The target is a bacterial STAS domain-containing protein.

Target sequence: MSHIERKDGVVTMKPGVDIVASQCVGLKKEFLEIINSGEKKISIDLSETEMIDSSGIGLLISIRNSLANNGGGEIELIHLSDDLRQLFKVMRLDNHFTIR

Starting nanobody, numbered sequentially along the chain: QVQLQESGGGLVQAGGSLRLSCAASGNLFGVILMGWYRQAPGKERELVAGILDSGYTLYADSVKGRFTISRDNAKNTVYLQMNSLKPEDTAVYYCAVLQRGVLRPGSVTVYWGQGTQVTVSS

Every structure and binding outcome below comes from a model, not from a measurement.

## Variant 1: Ser54Asp + Tyr56Lys

With Ser54Asp + Tyr56Lys, the binder's predicted affinity for the target falls. Both changes are in CDR2. Asp54 sits more closely against the target's own Ser54, but Lys56 only grazes target Gly58, where the tyrosine rested on target Ile61. Framework Leu47 also leaves target Arg92. Losing the ring's hydrophobic contact may be the cost, though the two changes cannot be separated.

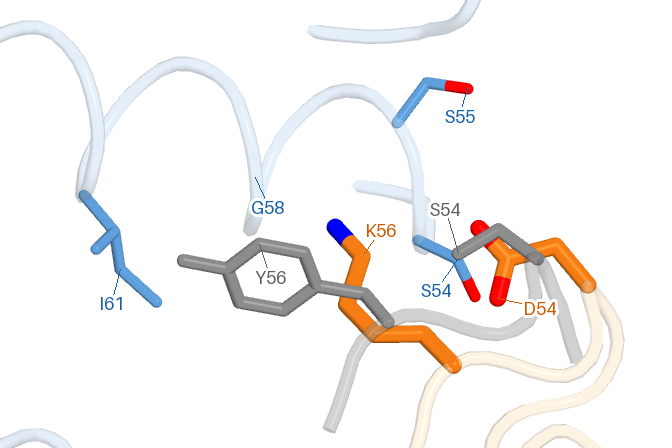
Ser54Asp + Tyr56Lys beside target Ser54, Ser55, Gly58 and Ile61, with old side chains in gray, new ones in orange and the target in blue. Dashes in these pictures mark polar contacts in a single prediction; the text counts only contacts that most of the models share.

## Variant 2: Ser54Asn

For the Ser54Asn variant, predicted affinity rises relative to the running best, so far the starting design. The binder's serine hardly reached target Ser54, whereas asparagine lies against it and forms a hydrogen bond. A slightly longer, neutral polar group seems to suit this spot. Elsewhere, CDR3's Arg100 gains a hydrogen bond to the backbone of target Ile52, while the backbone of framework Arg45 loses one to target Arg92. Asn54 is carried forward.

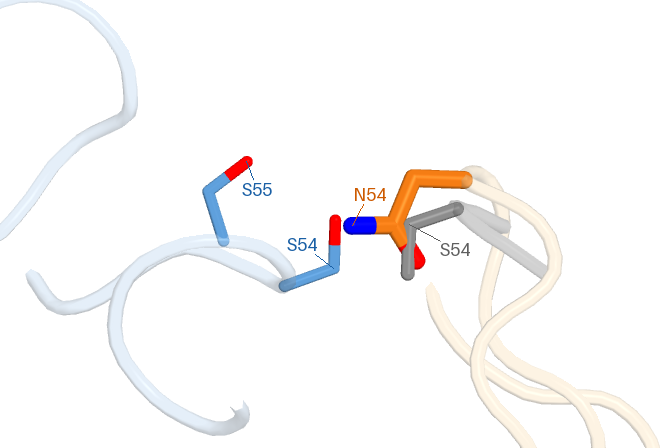
Ser54Asn beside target Ser54 and Ser55.

## Variant 3: Ile32Phe

Honestly, the Ile32Phe mutant looks like an improvement in the predictions. In CDR1, isoleucine only brushed target Leu87. The larger phenylalanine settles against target Asp53, Ser54, Leu87 and Met91, probably filling spare room and covering hydrophobic surface. Phe32 joins Asn54 in the running best.

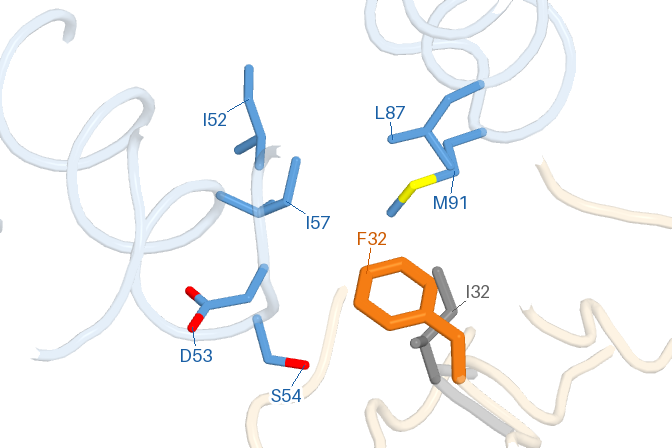
Ile32Phe among target Ile52, Asp53, Ser54, Ile57, Leu87 and Met91.

## Variant 4: Ser107Asp

With Ser107Asp, modelled affinity drops sharply. This CDR3 serine rested against target Asp83, so the change puts two negative charges close together, and repulsion is the likely problem. The binder's Phe32 also loses touch with target Asp53 and Ser54, although framework Tyr37 picks up target Met91. Ser107 stays.

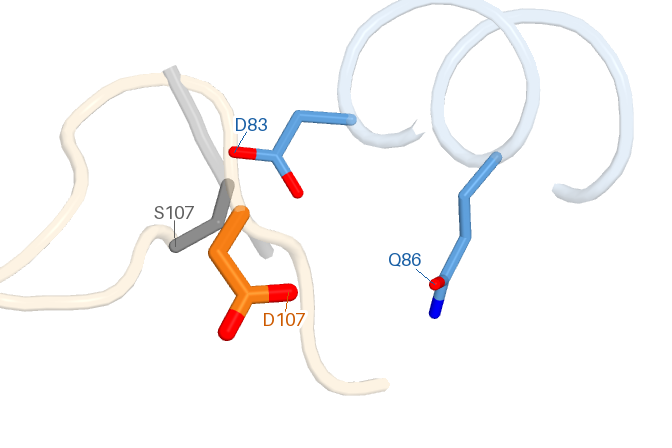
Ser107Asp near target Asp83 and Gln86.

## Variant 5: Gly106Asn

For the Gly106Asn variant, predicted affinity stays about level with the running best. Glycine gave this part of CDR3 only faint contact with the target. Asparagine hydrogen-bonds to the backbone of target Glu50 and meets target Met51, Asp83 and Leu84, while the binder's Ser107 slips off Asp83. The richer contacts bring no clear gain, perhaps because burying a polar group costs about what it returns. The change is not kept.

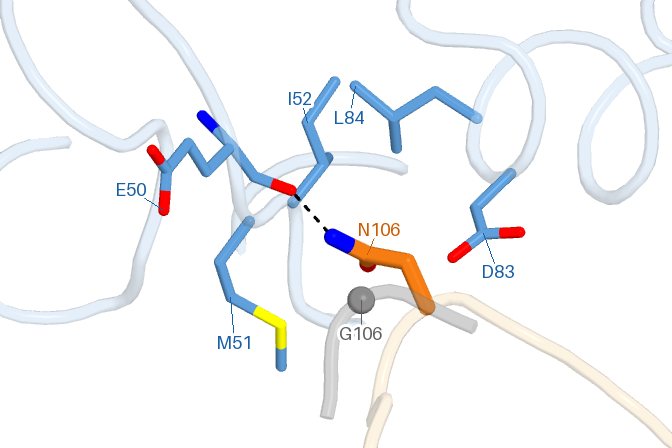
Gly106Asn among target Glu50, Met51, Ile52, Asp83 and Leu84.

## Variant 6: Asn54Ser + Leu98Ala

The Asn54Ser + Leu98Ala mutant looks like a big step backward in the model. Returning to serine loosens CDR2's hold on target Ser54, and alanine in CDR3 loses the leucine's contact with target Val90. The binder's Phe32 and Ser107 shed contacts too, though its Leu58 gains target Ile61. The reversal undoes an earlier gain and the alanine probably leaves a gap, but their shares of the loss are unknown.

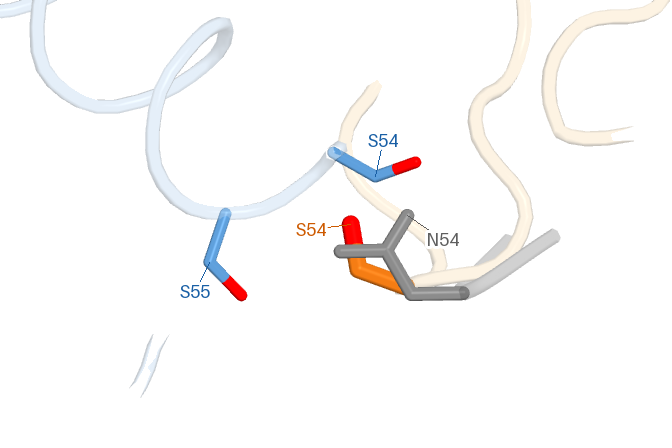
The Asn54Ser change beside target Ser54 and Ser55.

## Variant 7: Leu98Phe

With Leu98Phe, the binder's computed affinity falls. The ring keeps target Val90 and adds Met91, and framework Tyr37 gains contacts with target Met91 and Arg92. However, the binder's Phe32 comes away from target Asp53, Ser54 and Met91. The two rings may be competing for space, so leucine appears the better fit, and it stays.

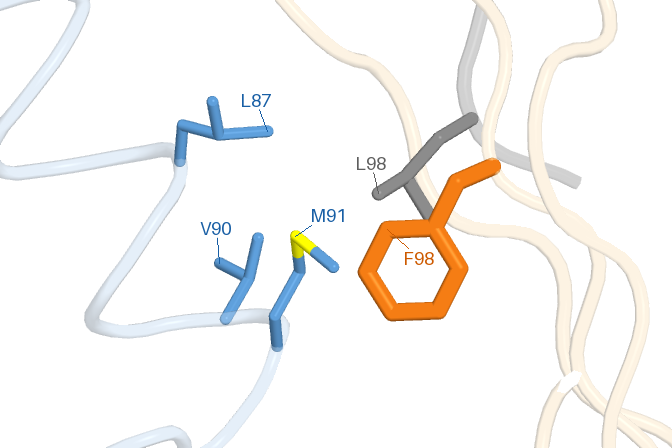
Leu98Phe beside target Leu87, Val90 and Met91.

## Variant 8: Leu58Ile + Arg100Lys

For the Leu58Ile + Arg100Lys variant, predicted affinity falls below the running best. Position 58, in CDR2, touches the target only lightly with either side chain. The clearer difference is in CDR3, where Arg100 lay along target Met51 and hydrogen-bonded to the backbone of Ile52, both of which lysine merely skims. The binder's Ser107 also leaves target Asp83. Arginine's reach and broad hydrogen-bonding tip may matter more than charge alone, though this pair does not isolate it.

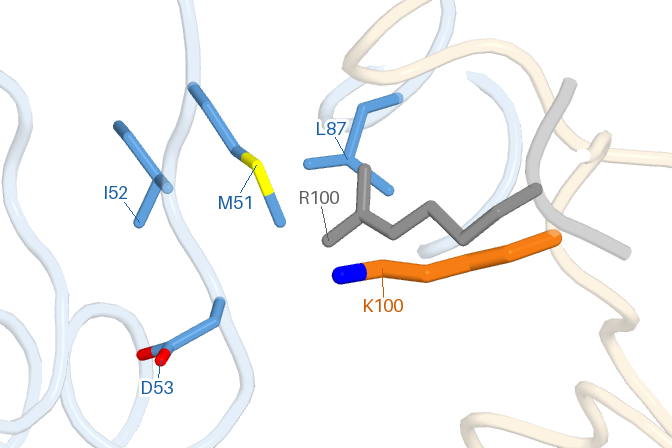
The Arg100Lys change near target Met51, Ile52, Asp53 and Leu87.

## Variant 9: Asn54Gln

Honestly, the Asn54Gln mutant looks like a major setback in the predictions. Glutamine carries the same amide one carbon farther out, and it hydrogen-bonds to target Ser55 instead of nestling against target Ser54. In CDR3, Arg104 moves against target Asp83 as Ser107 moves off it. Length seems critical at binder position 54, with serine too short and glutamine too long, although the contacts do not fully explain so large a loss.

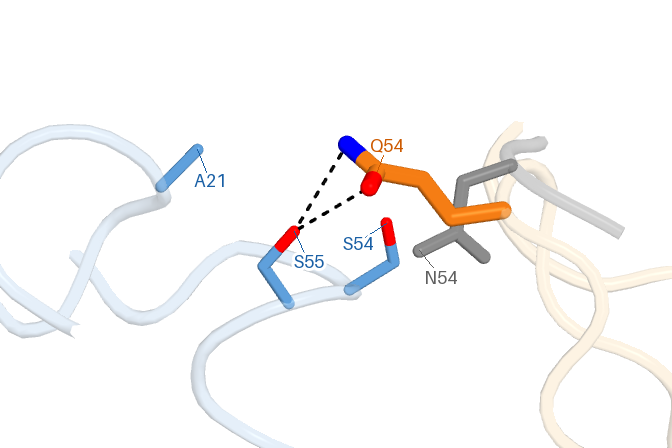
Asn54Gln near target Ala21, Ser54 and Ser55.

## Variant 10: Leu52Ile + Leu98Arg

With Leu52Ile + Leu98Arg, predicted affinity falls steeply. The model cannot place this binder reliably, so there are no new contacts to interpret. Before, CDR2's Leu52 rested on target Ser54 and Ile57, and CDR3's Leu98 on target Val90. A charge on that hydrophobic patch is a plausible culprit, but isoleucine's different branching could also contribute. Both leucines stay.

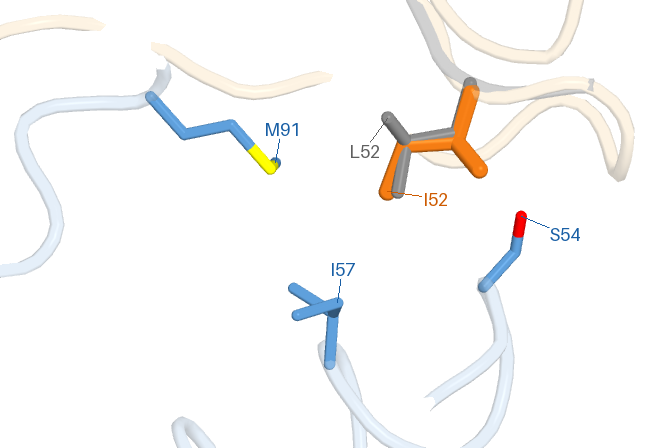
The Leu52Ile change near target Ser54, Ile57 and Met91, with the variant laid onto the earlier design's pose.

## Variant 11: Val110Thr

For the Val110Thr variant, modelled affinity is essentially unchanged. Threonine has nearly the shape of this CDR3 valine, with a hydroxyl replacing a methyl. Contact with target Val90 becomes lighter at no evident cost, suggesting that the position tolerates some polarity at this size. The running best keeps Val110.

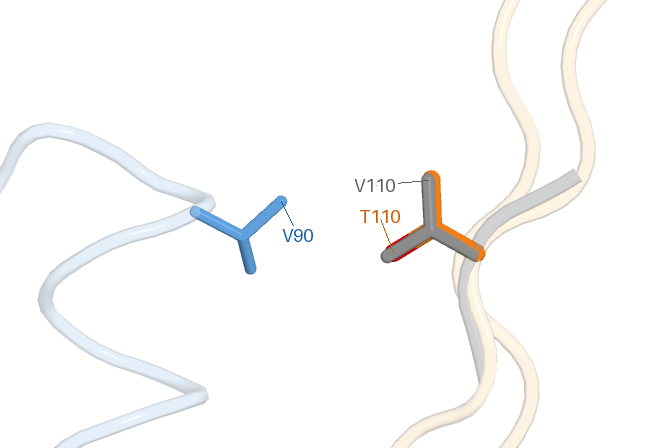
Val110Thr beside target Val90.

## Variant 12: Leu58Tyr

The Leu58Tyr mutant looks like a step backward in the model. The CDR2 leucine only brushed target Ile61 and Met91, while tyrosine presses against Met91, and the binder's Arg104 draws closer to target Asp83. These added contacts do not explain the loss, and Leu58 is retained.

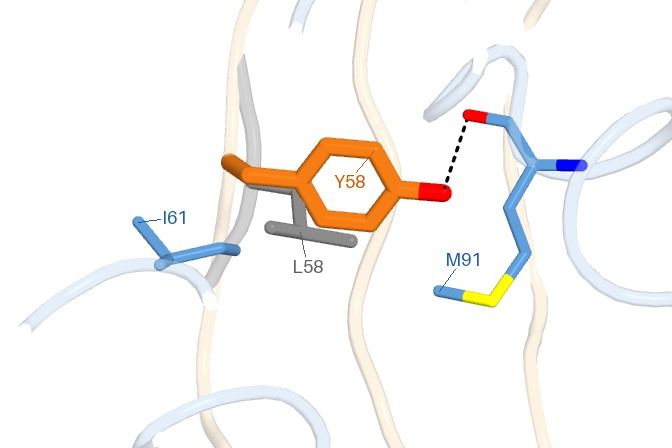
Leu58Tyr beside target Ile61 and Met91.

## Variant 13: Ser107Gly

With Ser107Gly, predicted affinity stays about where it was. Removing the side chain leaves only a faint contact with target Asp83, so the serine apparently contributes little. That supports the idea that Ser107Asp suffered from the charge it introduced rather than from losing serine. The running best is unchanged.

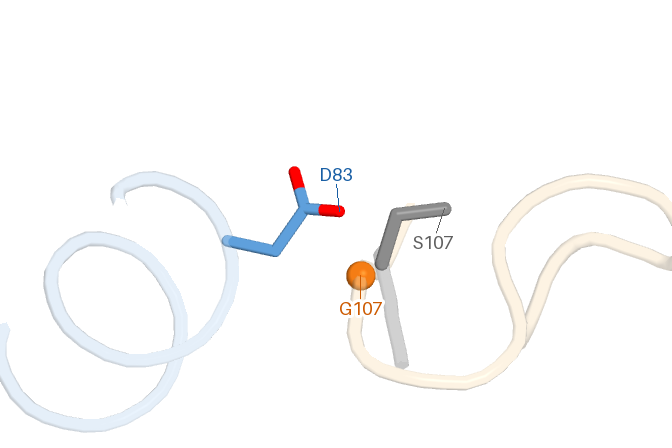
Ser107Gly beside target Asp83.

## Variant 14: Leu52Phe

For the Leu52Phe variant, computed affinity falls relative to the running best. Phenylalanine keeps the leucine's contacts with target Ser54 and Ile57 and extends to Met91, but the binder's nearby Tyr56 loses target Ile61. The added bulk may nudge CDR2 out of its preferred position. Leu52 stays.

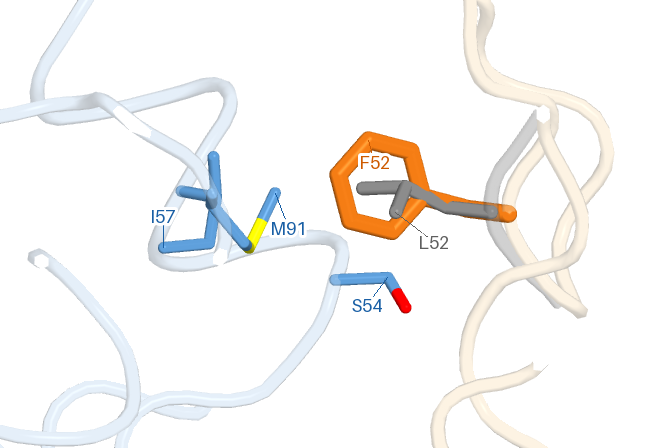
Leu52Phe among target Ser54, Ile57 and Met91.

## Variant 15: Val110Phe

Honestly, the Val110Phe mutant looks like a long step backward in the predictions. The ring still contacts target Val90, but the binder's Leu98 no longer does, and its Ser107 leaves target Asp83. Since threonine was tolerated here, size is the likely issue, with phenylalanine crowding the CDR3 residues around Val90.

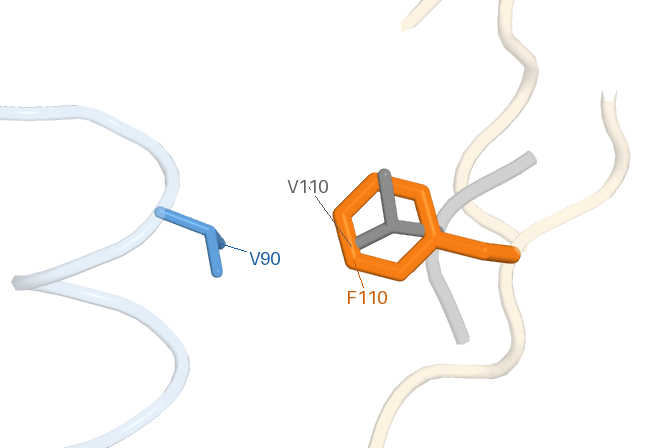
Val110Phe beside target Val90.

## Variant 16: Asp53Ser

With Asp53Ser, the binder's predicted affinity falls. Serine at this CDR2 position still hydrogen-bonds to target Ser54, as the aspartate did, and the only contact lost is between the binder's Ser107 and target Asp83. That explains little. A charged carboxylate may simply be a better hydrogen-bond partner, or may help shape the loop.

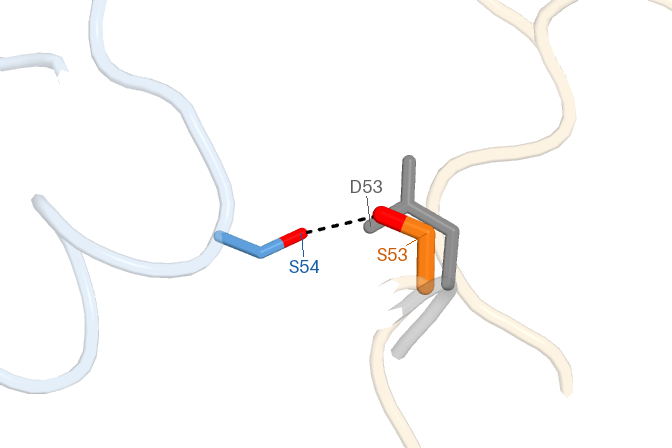
Asp53Ser beside target Ser54.

## Variant 17: Tyr56Leu + Gly106Gln

For the Tyr56Leu + Gly106Gln variant, predicted affinity rises above the running best. In CDR2, leucine gives up the tyrosine's contacts with target Gly58 and Ile61 and only skims Ser54, Ile57 and Gly58. In CDR3, glutamine reaches target Asp83, which glycine hardly met, while the binder's Ser107 lets go of it. A neutral amide is a reasonable neighbor for that acid, but asparagine here gave no gain, and neither change can take the credit alone. The result also shows that a ring at position 56 is not essential. Both changes are carried forward.

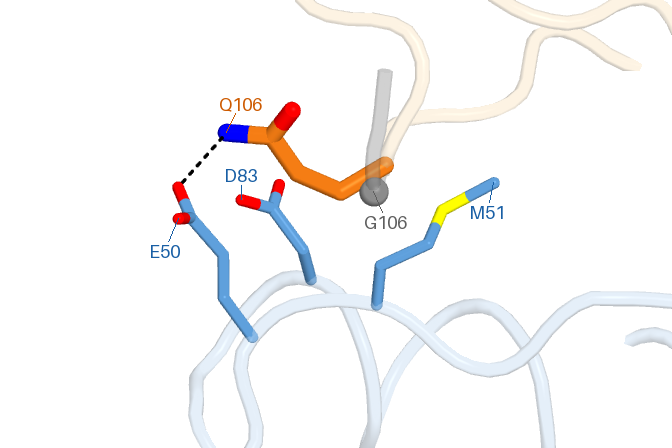
The Gly106Gln change near target Glu50, Met51 and Asp83.

## Variant 18: Asp53Tyr

The Asp53Tyr mutant looks like a setback in the model. Tyrosine only grazes target Ser54, and the aspartate's hydrogen bond to it disappears, as does the one from the binder's neighboring Asn54. A bulky ring seems to upset this small polar cluster, so Asp53 stays.

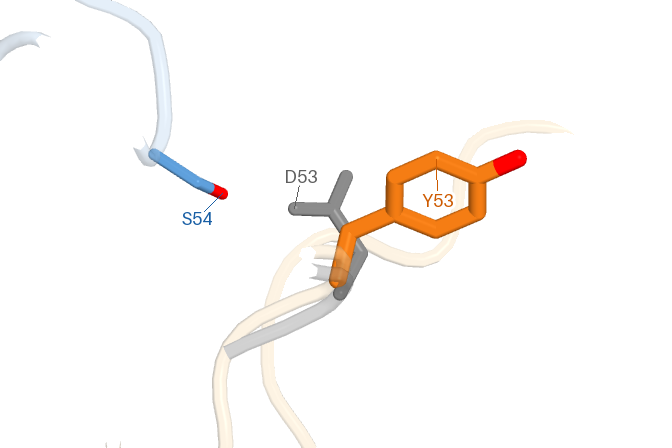
Asp53Tyr beside target Ser54.

## Variant 19: Asp53His

With Asp53His, modelled affinity falls. Histidine can form hydrogen bonds, yet here it hardly meets target Ser54, and the bonds from binder positions 53 and 54 are both lost. Serine, tyrosine and histidine all trail aspartate, which suggests that its compact shape and negative charge both count.

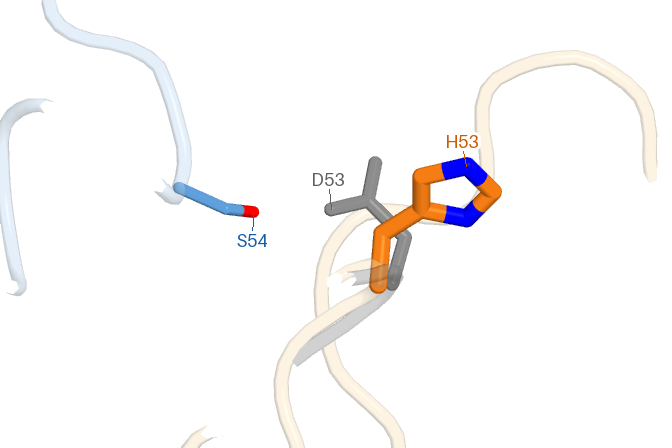
Asp53His beside target Ser54.

## The overall best design

The best design is variant 17, carrying Ile32Phe + Ser54Asn + Tyr56Leu + Gly106Gln. It is predicted to bind far better than the starting nanobody, and the model is confident in its interface.

Final sequence: QVQLQESGGGLVQAGGSLRLSCAASGNLFGVFLMGWYRQAPGKERELVAGILDNGLTLYADSVKGRFTISRDNAKNTVYLQMNSLKPEDTAVYYCAVLQRGVLRPQSVTVYWGQGTQVTVSS

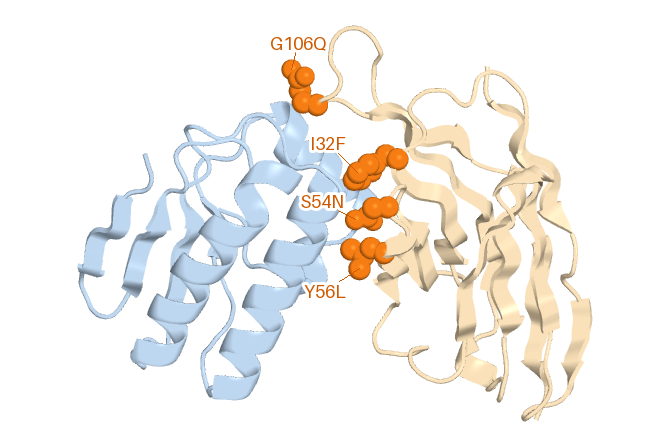
The whole final complex, with the target in pale blue, the binder in pale orange and side chains that differ from the start as orange spheres.

## What this target wants from a binder

The predictions favor well-fitted hydrophobic side chains over target Ile57, Leu87, Val90 and Met91. The binder's Phe32 spans Leu87 and Met91, Leu33 and Leu52 also meet Met91, and Leu52 covers Ile57. Its Val108 rests on Leu87, and Leu98 and Val110 share Val90. A ring helps at position 32, where there seems to be room, but leucine is preferred at 52 and 98, and a small side chain such as valine or threonine at 110.

Around target Ser54, the model favors short hydrogen-bonding partners, specifically the binder's Asp53 and Asn54. In CDR3, it keeps Arg100 against target Met51 and the backbone of Ile52, and Arg104 in a salt bridge with target Asp83, with neutral Gln106 alongside. Gln106 and Leu56 are supported only as a pair. The framework contributes too, with Tyr37 bonding to the backbone of target Val90, and Glu44, Arg45 and Leu47 gathering around target Arg92, although none of these was varied.

The predictions argue against a negative charge at binder position 107 beside target Asp83, a longer amide at 54, replacing Asp53, and aromatic rings at 52, 58, 98 or 110. They favor a new contact most when it leaves the neighboring ones in place.